# Mutating a nanobody against IscX

Our target was IscX, an Fe-S cluster assembly protein from Bacteroidota.

Target sequence: MNHFEPPIKWSDHEDVAMALYEKFGDDFTEAKIYRIRFTELIDWVLSLPNFEGTREQANEGHLEQIQAKWVYEWRDNQ

Starting nanobody: QLQLVESGGGLVQPGGSLRLSCEASGFTVGLRNMGWYRQAPGKQRELVAYIYRDGSTIYADSVKGRFTISRDNAKNTVYLQMNSLRPEDTAIYYCAKGSIKKGPDKASYWGKGTPVTVSS

Predicted structure:
Amino acid sequence: MNHFEPPIKWSDHEDVAMALYEKFGDDFTEAKIYRIRFTELIDWVLSLPNFEGTREQANEGHLEQIQAKWVYEWRDNQ
Amino acid sequence: QLQLVESGGGLVQPGGSLRLSCEASGFTVGLRNMGWYRQAPGKQRELVAYIYRDGSTIYADSVKGRFTISRDNAKNTVYLQMNSLRPEDTAIYYCAKGSIKKGPDKASYWGKGTPVTVSS
């Protein structure tokens, strides 16, 4: 029924973070989010449904923003 | 940089209609639960209408049958059509981004609001 699946890119930090929170849920706590190795975070983002980006387009700025927004998403849902 | 910009408020006579718009930037409206809330002077902010990510909707009892929430994903915009307006609908109306898990009682981000006055 829900077929609205817009592409998301490295720069869509809020939408990427929401997708990560939905995938990992509450048990992936703020402390765990801050400890993620960026190589793992890249792999997880590249695996998200409708993600349109490449590994080469990842950079520390995007990853830091995604991580921060994911922490905020987790906090918002406690 | 999240932003919610409400528009369409104003002064209207009882029985009239208004359509409020909420244009979002920094996130995709169609991927989120979204809501309209209102706050009259001296009162607590209350839910008016809420649209879930899947398109289902809920309304406060006081507005059922008169107000309709909708969205246009292409414009990244949420609407509130308000018909048969009454003086008790007078309030500042706020658009809000909803929480993923928490229901309409908790919102994660609010717009600045748009005032609606219903009077003779």
């Amino acid at each position: 029924m829900n077929h609205f699946e817009p592409p998301i890119k490295w720069s869509d930090h809020e939408d990427v973070a929401m997708a990560l929170y939905e995938k990992f849920g509450d048990d992936f706590t703020e402390a765990k989010i801050y400890r993620i190795r960026f190589t793992e975070l890249i792999d997880w983002v590249l695996s998200l449904p409708n993600f349109e980006g490449t590994r080469e387009q990842a950079n520390e700025g995007h990853l830091e923003q995604i991580q921060a927004k994911w922490v905020y998403e987790w906090r918002d849902n406690q | 940089q999240l932003q919610l910009v409400e528009s369409g408020g104003g002064l209207v006579q009882p029985g009239g209609s208004l359509r409020l718009s909420c244009e979002a930037s920094g996130f995709t409206v169609g991927l989120r639960n979204m809501g309209w809330y209102r706050q009259a002077p001296g009162k607590q902010r209350e839910l008016v209408a809420y649209i879930y990510r899947d398109g289902s909707t809920i309304y406060a009892d006081s507005v059922k049958g008169r107000f309709t929430i909708s969205r246009d994903n292409a414009k990244n915009t949420v609407y509130l059509q308000m018909n048969s307006l009454r003086p008790e609908d007078t309030a500042i109306y706020y658009c809000a981004k909803g929480s993923i898990k928490k229901g309409p009682d908790k919102a994660s981000y609010w717009g600045k609001g748009t005032p609606v006055t219903v009077s003779s």

The site on the target was largely acidic. Helices supplied Glu14, Asp15, Met18, Tyr21, Glu22, Glu73, Asp76 and Asn77, while loops added residues including Glu5, Pro6 and Asp26. Numbering runs sequentially along each chain, with no antibody scheme.

All structures and outcomes here were computed predictions, untested by experiment. Each mutant was compared with the parent sequence, meaning the best design up to that point.

## 1. Positions 32 and 108

We began with threonine in place of Arg32 in CDR1 and isoleucine in place of Ser108 in CDR3. Predicted outcome: a large loss of affinity. Arg32 had formed salt bridges with target Glu14 and Glu73 and rested against Met18, while Ser108 only grazed target Asp76. The mutant could not be placed reliably, and neither mutation could be blamed alone.

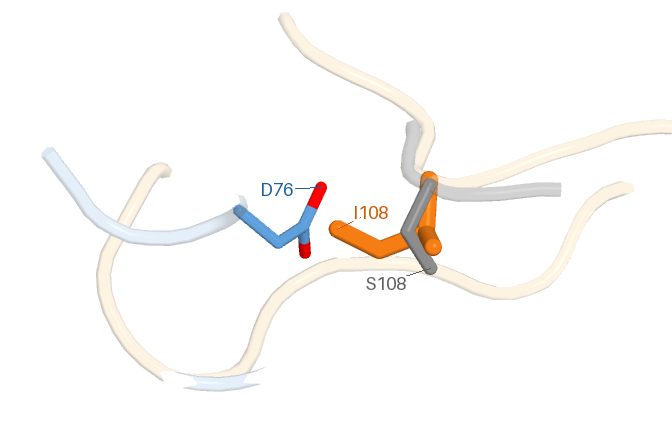
Isoleucine in place of Ser108, overlaid on the parent's pose near target Asp76, with the old side chain gray, the new orange and target residues blue. Throughout, dashed lines are the polar contacts of just the one model drawn; the text counts only contacts that most of the models share.

## 2. Positions 53 and 97

The binder received lysine in place of Arg53 in CDR2 and tyrosine in place of Lys97 in CDR3. Predicted binding declined sharply. The original residues had formed salt bridges with target Glu22 and Glu14, respectively. Removing the charge at 97 may have hurt, but the mutations came together and gave no dependable pose.

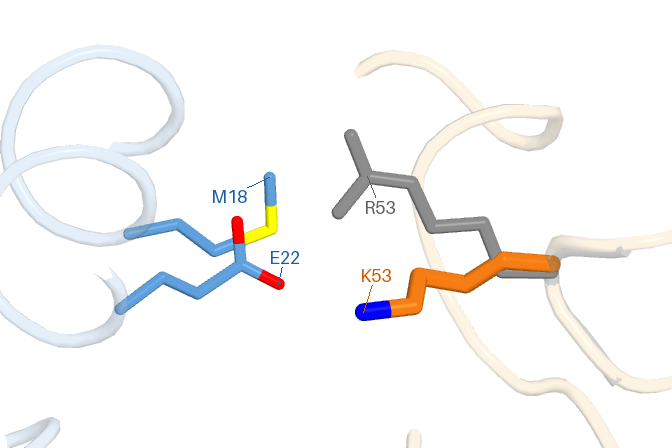
Lysine in place of Arg53, overlaid on the parent's pose near target Met18 and Glu22.

## 3. Position 32

Introducing histidine in place of Arg32 gave a decline in predicted binding. The pose was uncertain, but histidine, shorter and mostly neutral, probably could not reproduce arginine's bridges to target Glu14 and Glu73.

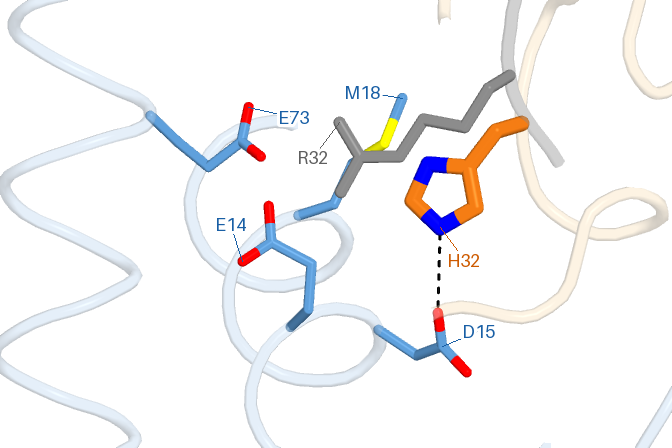
Histidine in place of Arg32, with target Glu14, Asp15, Met18 and Glu73.

## 4. Position 32

Applied to the parent sequence, leucine in place of Arg32 strongly disfavored modelled binding. Again no trustworthy pose emerged. Leucine might have suited target Met18, but it offered no charge to the neighboring glutamates.

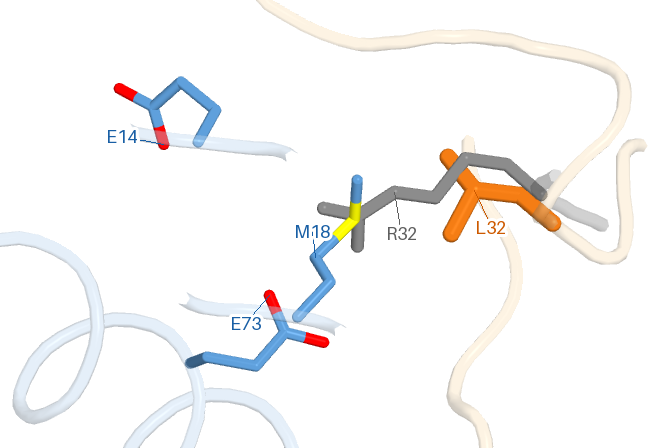
Leucine in place of Arg32, with target Glu14, Met18 and Glu73.

## 5. Positions 30 and 100

Next came valine in place of Gly30 in CDR1 and leucine in place of Ile100 in CDR3. Predicted outcome: a gain of affinity. Glycine had only brushed target Phe4, whereas valine packed against Pro6. Leucine kept isoleucine's contacts with target Met18, Tyr21 and Glu73, but dropped Glu22 and the backbone hydrogen bond to Asn77.

Nearby, binder Leu31 traded target Met18 for Glu5, and binder Thr28 left target Phe4. Added nonpolar contact with the proline may have helped, though neither mutation was tested alone. Both were carried forward.

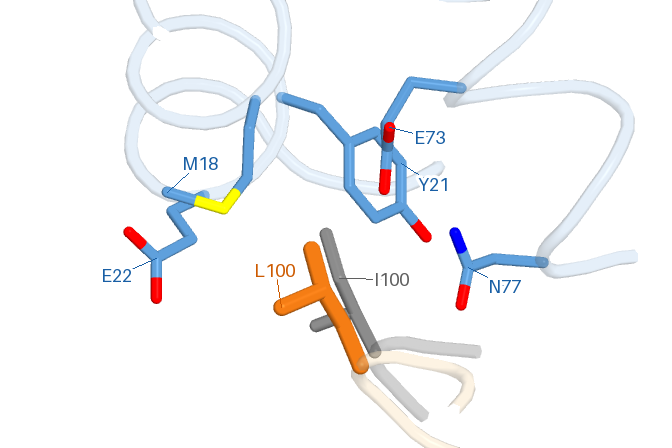
Leucine in place of Ile100, with target Met18, Tyr21, Glu22, Glu73 and Asn77.

## 6. Position 100

The binder was given asparagine in place of Leu100. The predicted outcome for binding was a decline. Leucine had nestled against target Met18, Tyr21 and Glu73, while asparagine merely skimmed Met18, Glu22 and Asn77. A polar amide presumably suited this partly hydrophobic patch less well.

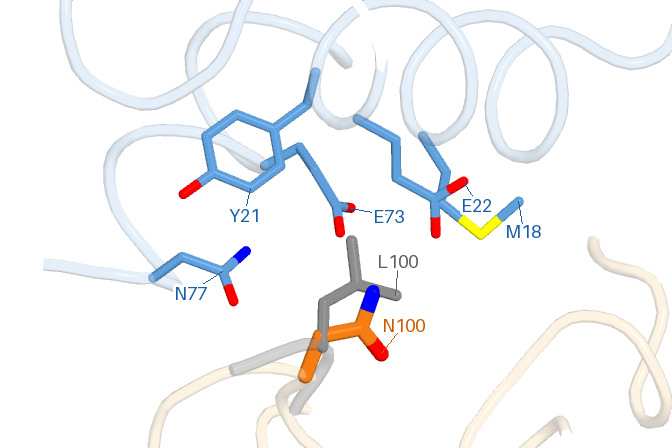
Asparagine in place of Leu100, with target Met18, Tyr21, Glu22, Glu73 and Asn77.

## 7. Position 107

With proline in place of Ala107 in CDR3, we got an improvement in predicted binding. Neither residue touched the target consistently, so contacts did not explain it. Proline restricts the backbone and may have steadied the loop. It joined the parent sequence.

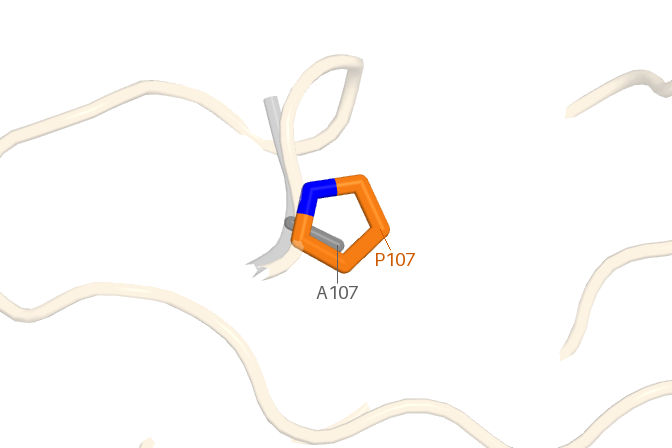
Proline in place of Ala107, with no target residue close enough to draw.

## 8. Position 108

In the new parent sequence, arginine in place of Ser108 disfavored computed binding. Serine had scarcely reached target Asp76. Arginine lay against it but formed no salt bridge, so it may have added bulk without a compensating charge pair.

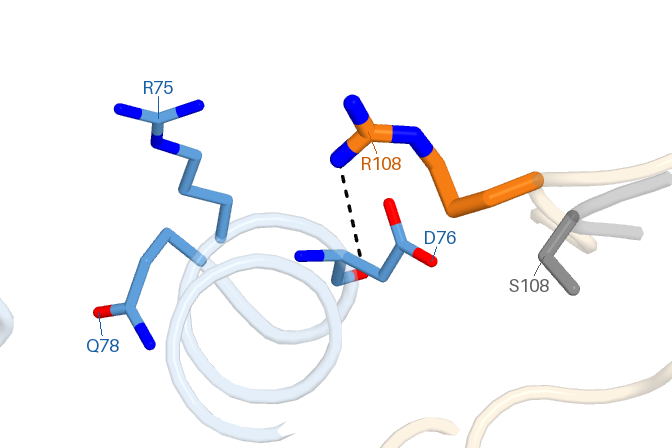
Arginine in place of Ser108, with target Arg75, Asp76 and Gln78.

## 9. Positions 32 and 53

This mutant had lysine in place of Arg32 and glutamate in place of Arg53. Predicted outcome: a large loss of affinity. In the parent sequence, Arg32 now also hydrogen-bonded to the backbone of target Glu14, and Arg53 bridged target Glu5 and Glu22. Glutamate plausibly repelled those acids, but the pose was unreliable and each mutation's share unknown.

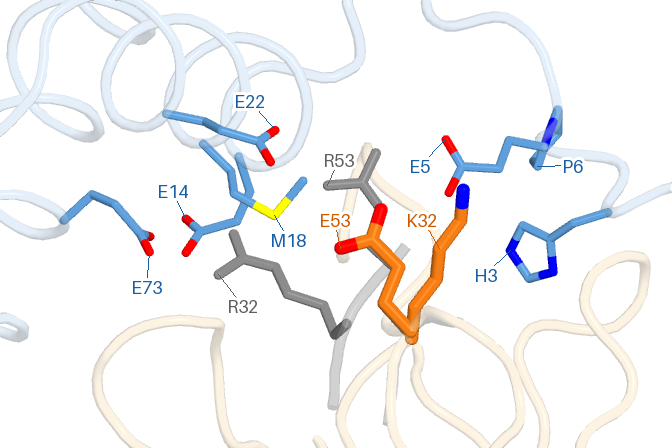
Lysine in place of Arg32 and glutamate in place of Arg53, overlaid on the parent's pose with target His3, Glu5, Pro6, Glu14, Met18, Glu22 and Glu73.

## 10. Position 31

CDR1 received asparagine in place of Leu31. Modelled binding declined steeply. Leucine had leaned on target Glu5 and Asp15, and asparagine met Met18 instead. Binder Arg32 lost its hydrogen bond to the backbone of target Glu14, binder Leu100 shifted from target Glu22 to Met18 and Glu73, and binder Ser108 gained a hydrogen bond to target Asp76. Leucine's nonpolar bulk may have helped seat CDR1.

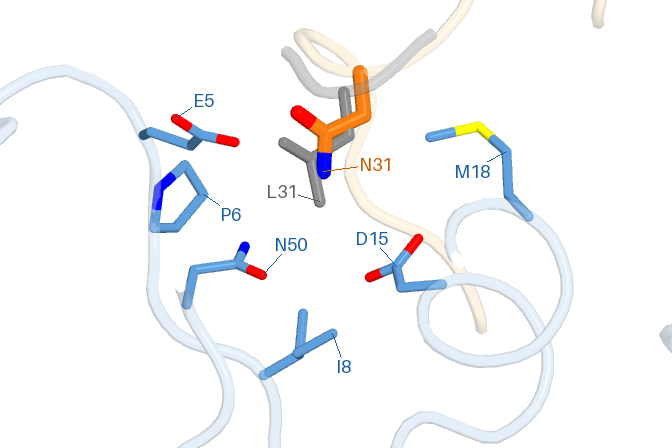
Asparagine in place of Leu31, with target Glu5, Pro6, Ile8, Asp15, Met18 and Asn50.

## 11. Position 53

Introducing tyrosine in place of Arg53 brought a large decline in predicted binding. Tyrosine packed against target His3 and hydrogen-bonded to Glu22, apparently a poor exchange for salt bridges to Glu5 and Glu22. Binder Phe27 and Lys97 also lost their interactions with target Glu14, and binder Thr28 its packing with target Pro6.

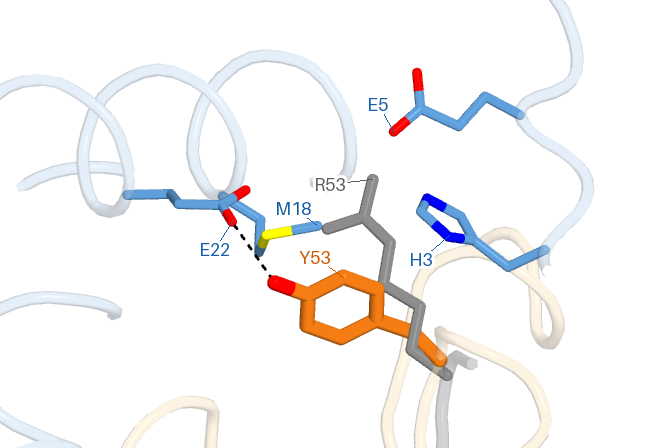
Tyrosine in place of Arg53, with target His3, Glu5, Met18 and Glu22.

## 12. Position 32

Applied alone, lysine in place of Arg32 disfavored predicted binding. Lysine still touched target Met18, but paired with Asp15 instead of Glu14 and Glu73 and lost the backbone hydrogen bond. Binder Thr28 also left target Pro6. Charge alone seemed insufficient, perhaps because arginine's broad guanidinium group can engage several partners at once.

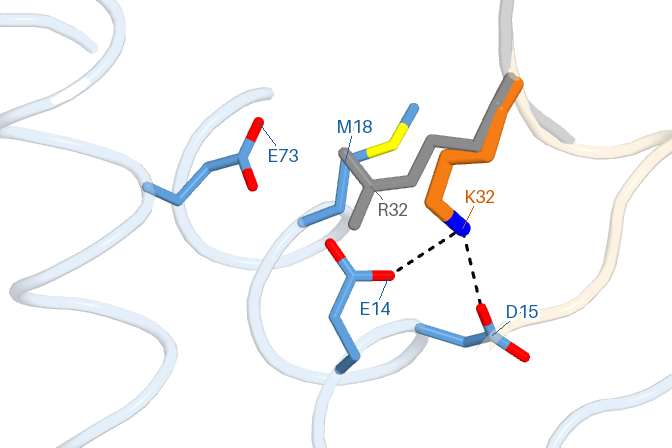
Lysine in place of Arg32, with target Glu14, Asp15, Met18 and Glu73.

## 13. Position 99

Then came histidine in place of Ser99 in CDR3. Predicted outcome: a loss of affinity. Serine had lightly touched target Asp76 and Asn77. Histidine hydrogen-bonded to that aspartate, and binder Leu31 gained contact with target Met18, so the contacts left the loss unexplained.

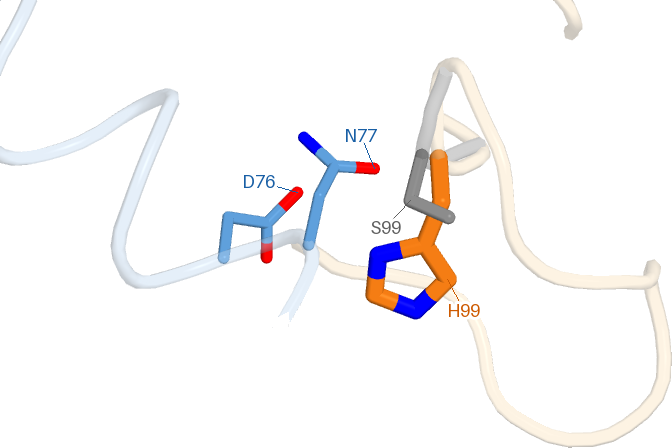
Histidine in place of Ser99, with target Asp76 and Asn77.

## 14. Positions 32 and 53

The binder took valine in place of Arg32 and lysine in place of Arg53. Computed binding fell sharply. Valine kept only the contact with target Met18, whereas lysine preserved the bridges to target Glu5 and Glu22. Binder Ser108 gained a hydrogen bond to target Asp76, and binder Thr28 came off target Pro6. The lost bridges pointed toward position 32, although lysine at 53 was never tested alone.

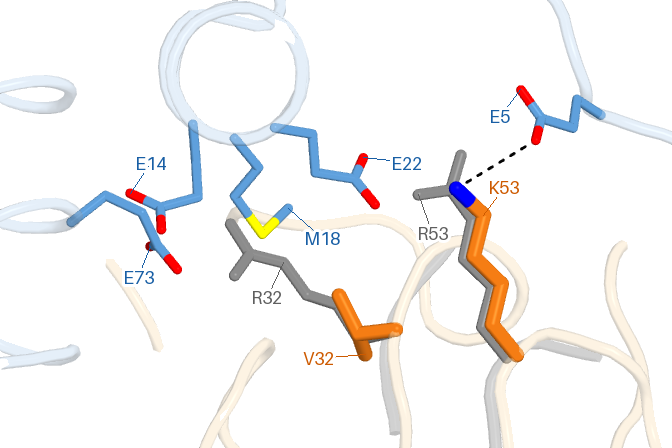
Valine in place of Arg32 and lysine in place of Arg53, with target Glu5, Glu14, Met18, Glu22 and Glu73.

## 15. Position 53

With threonine in place of Arg53, we got a large decline in predicted binding. Short and neutral, threonine only grazed target Asn2, and losing the bridges to Glu5 and Glu22 was the likely cost. Binder Lys102 gained a hydrogen bond to the backbone of target Gln78, while binder Thr28 again left target Pro6.

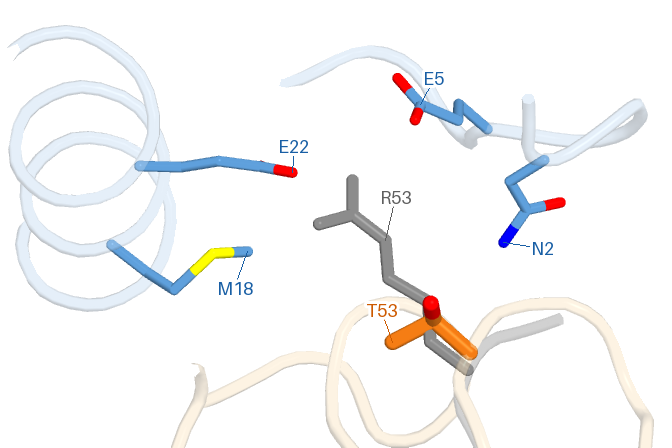
Threonine in place of Arg53, with target Asn2, Glu5, Met18 and Glu22.

## 16. Position 99

Applied to the parent sequence, threonine in place of Ser99 favored predicted binding. Serine's glancing contact became packing against target Asp76, and binder Ser108 settled against it too. Binder Lys97 lost its bridge to target Glu14, and binder Lys101 its packing with target Asn77. An extra methyl group may have fitted better than histidine's ring had. This mutation was kept.

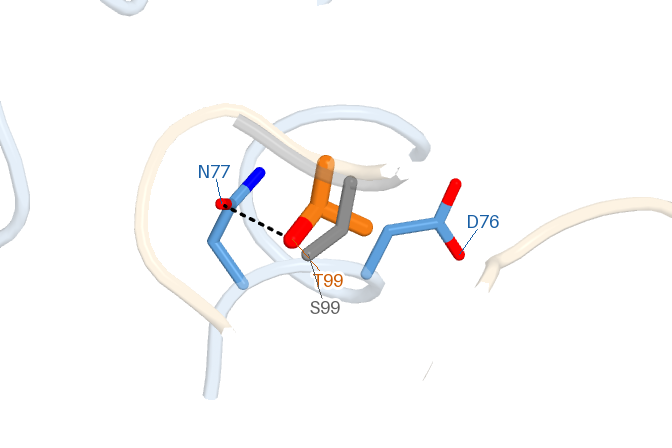
Threonine in place of Ser99, with target Asp76 and Asn77.

## 17. Position 27

Next was leucine in place of Phe27 in CDR1. Predicted outcome: a large loss of affinity. Phenylalanine had lain against target Glu14, and the mutant had no convincing pose. The ring may have provided both contact surface and support for the loop.

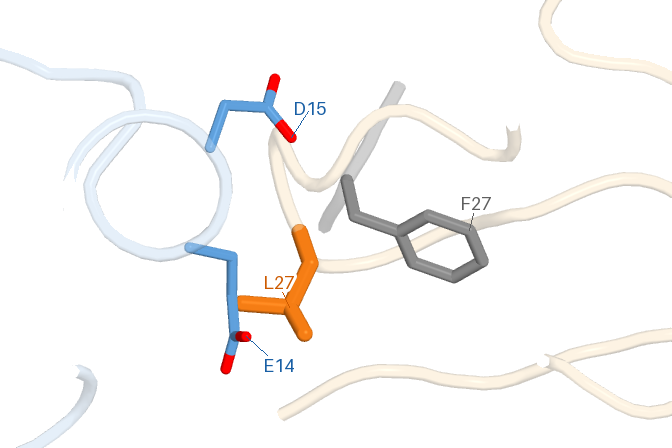
Leucine in place of Phe27, overlaid on the parent's pose near target Glu14 and Asp15.

## 18. Position 108

The binder received tyrosine in place of Ser108. The outcome for modelled binding was a steep decline. Both residues packed against target Asp76, and binder Lys97 regained its bridge to target Glu14, so contacts gave no explanation. As with arginine here, bulk may have been the problem.

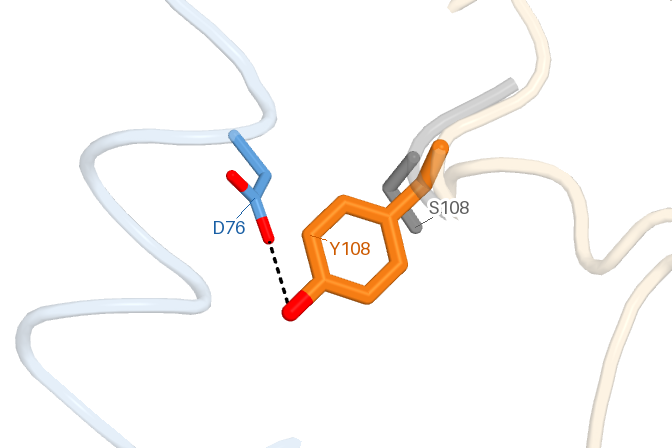
Tyrosine in place of Ser108, with target Asp76.

## What this target wants

The best design was mutant 16, carrying Val30, Leu100, Pro107 and Thr99. Its predicted binding was far better than the starting nanobody's, and its interface was modelled with confidence.

Final sequence: QLQLVESGGGLVQPGGSLRLSCEASGFTVVLRNMGWYRQAPGKQRELVAYIYRDGSTIYADSVKGRFTISRDNAKNTVYLQMNSLRPEDTAIYYCAKGTLKKGPDKPSYWGKGTPVTVSS

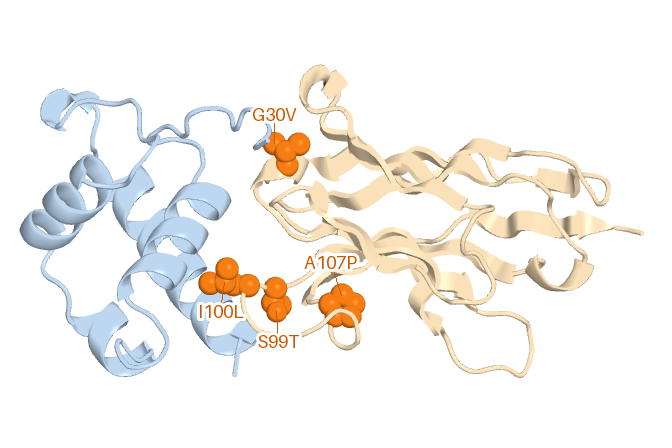
The final complex, with the target pale blue, the binder pale orange and side chains that differ from the start as orange spheres.

Above all, the predictions favored positive charge placed against the target's glutamates: binder Arg32 for Glu14 and Glu73, and binder Arg53 for Glu5 and Glu22. Around these, they favored an aromatic ring at binder position 27, leucines at 31 and 100, threonine at 99 and proline at 107. Val30 was supported only together with Leu100.

They disfavored every replacement tried for Arg32, even lysine, along with neutral residues at 53, asparagine at 31 or 100, and bulky side chains at 99 or 108. A new hydrogen bond or an extra positive charge was not, by itself, enough to improve predicted binding.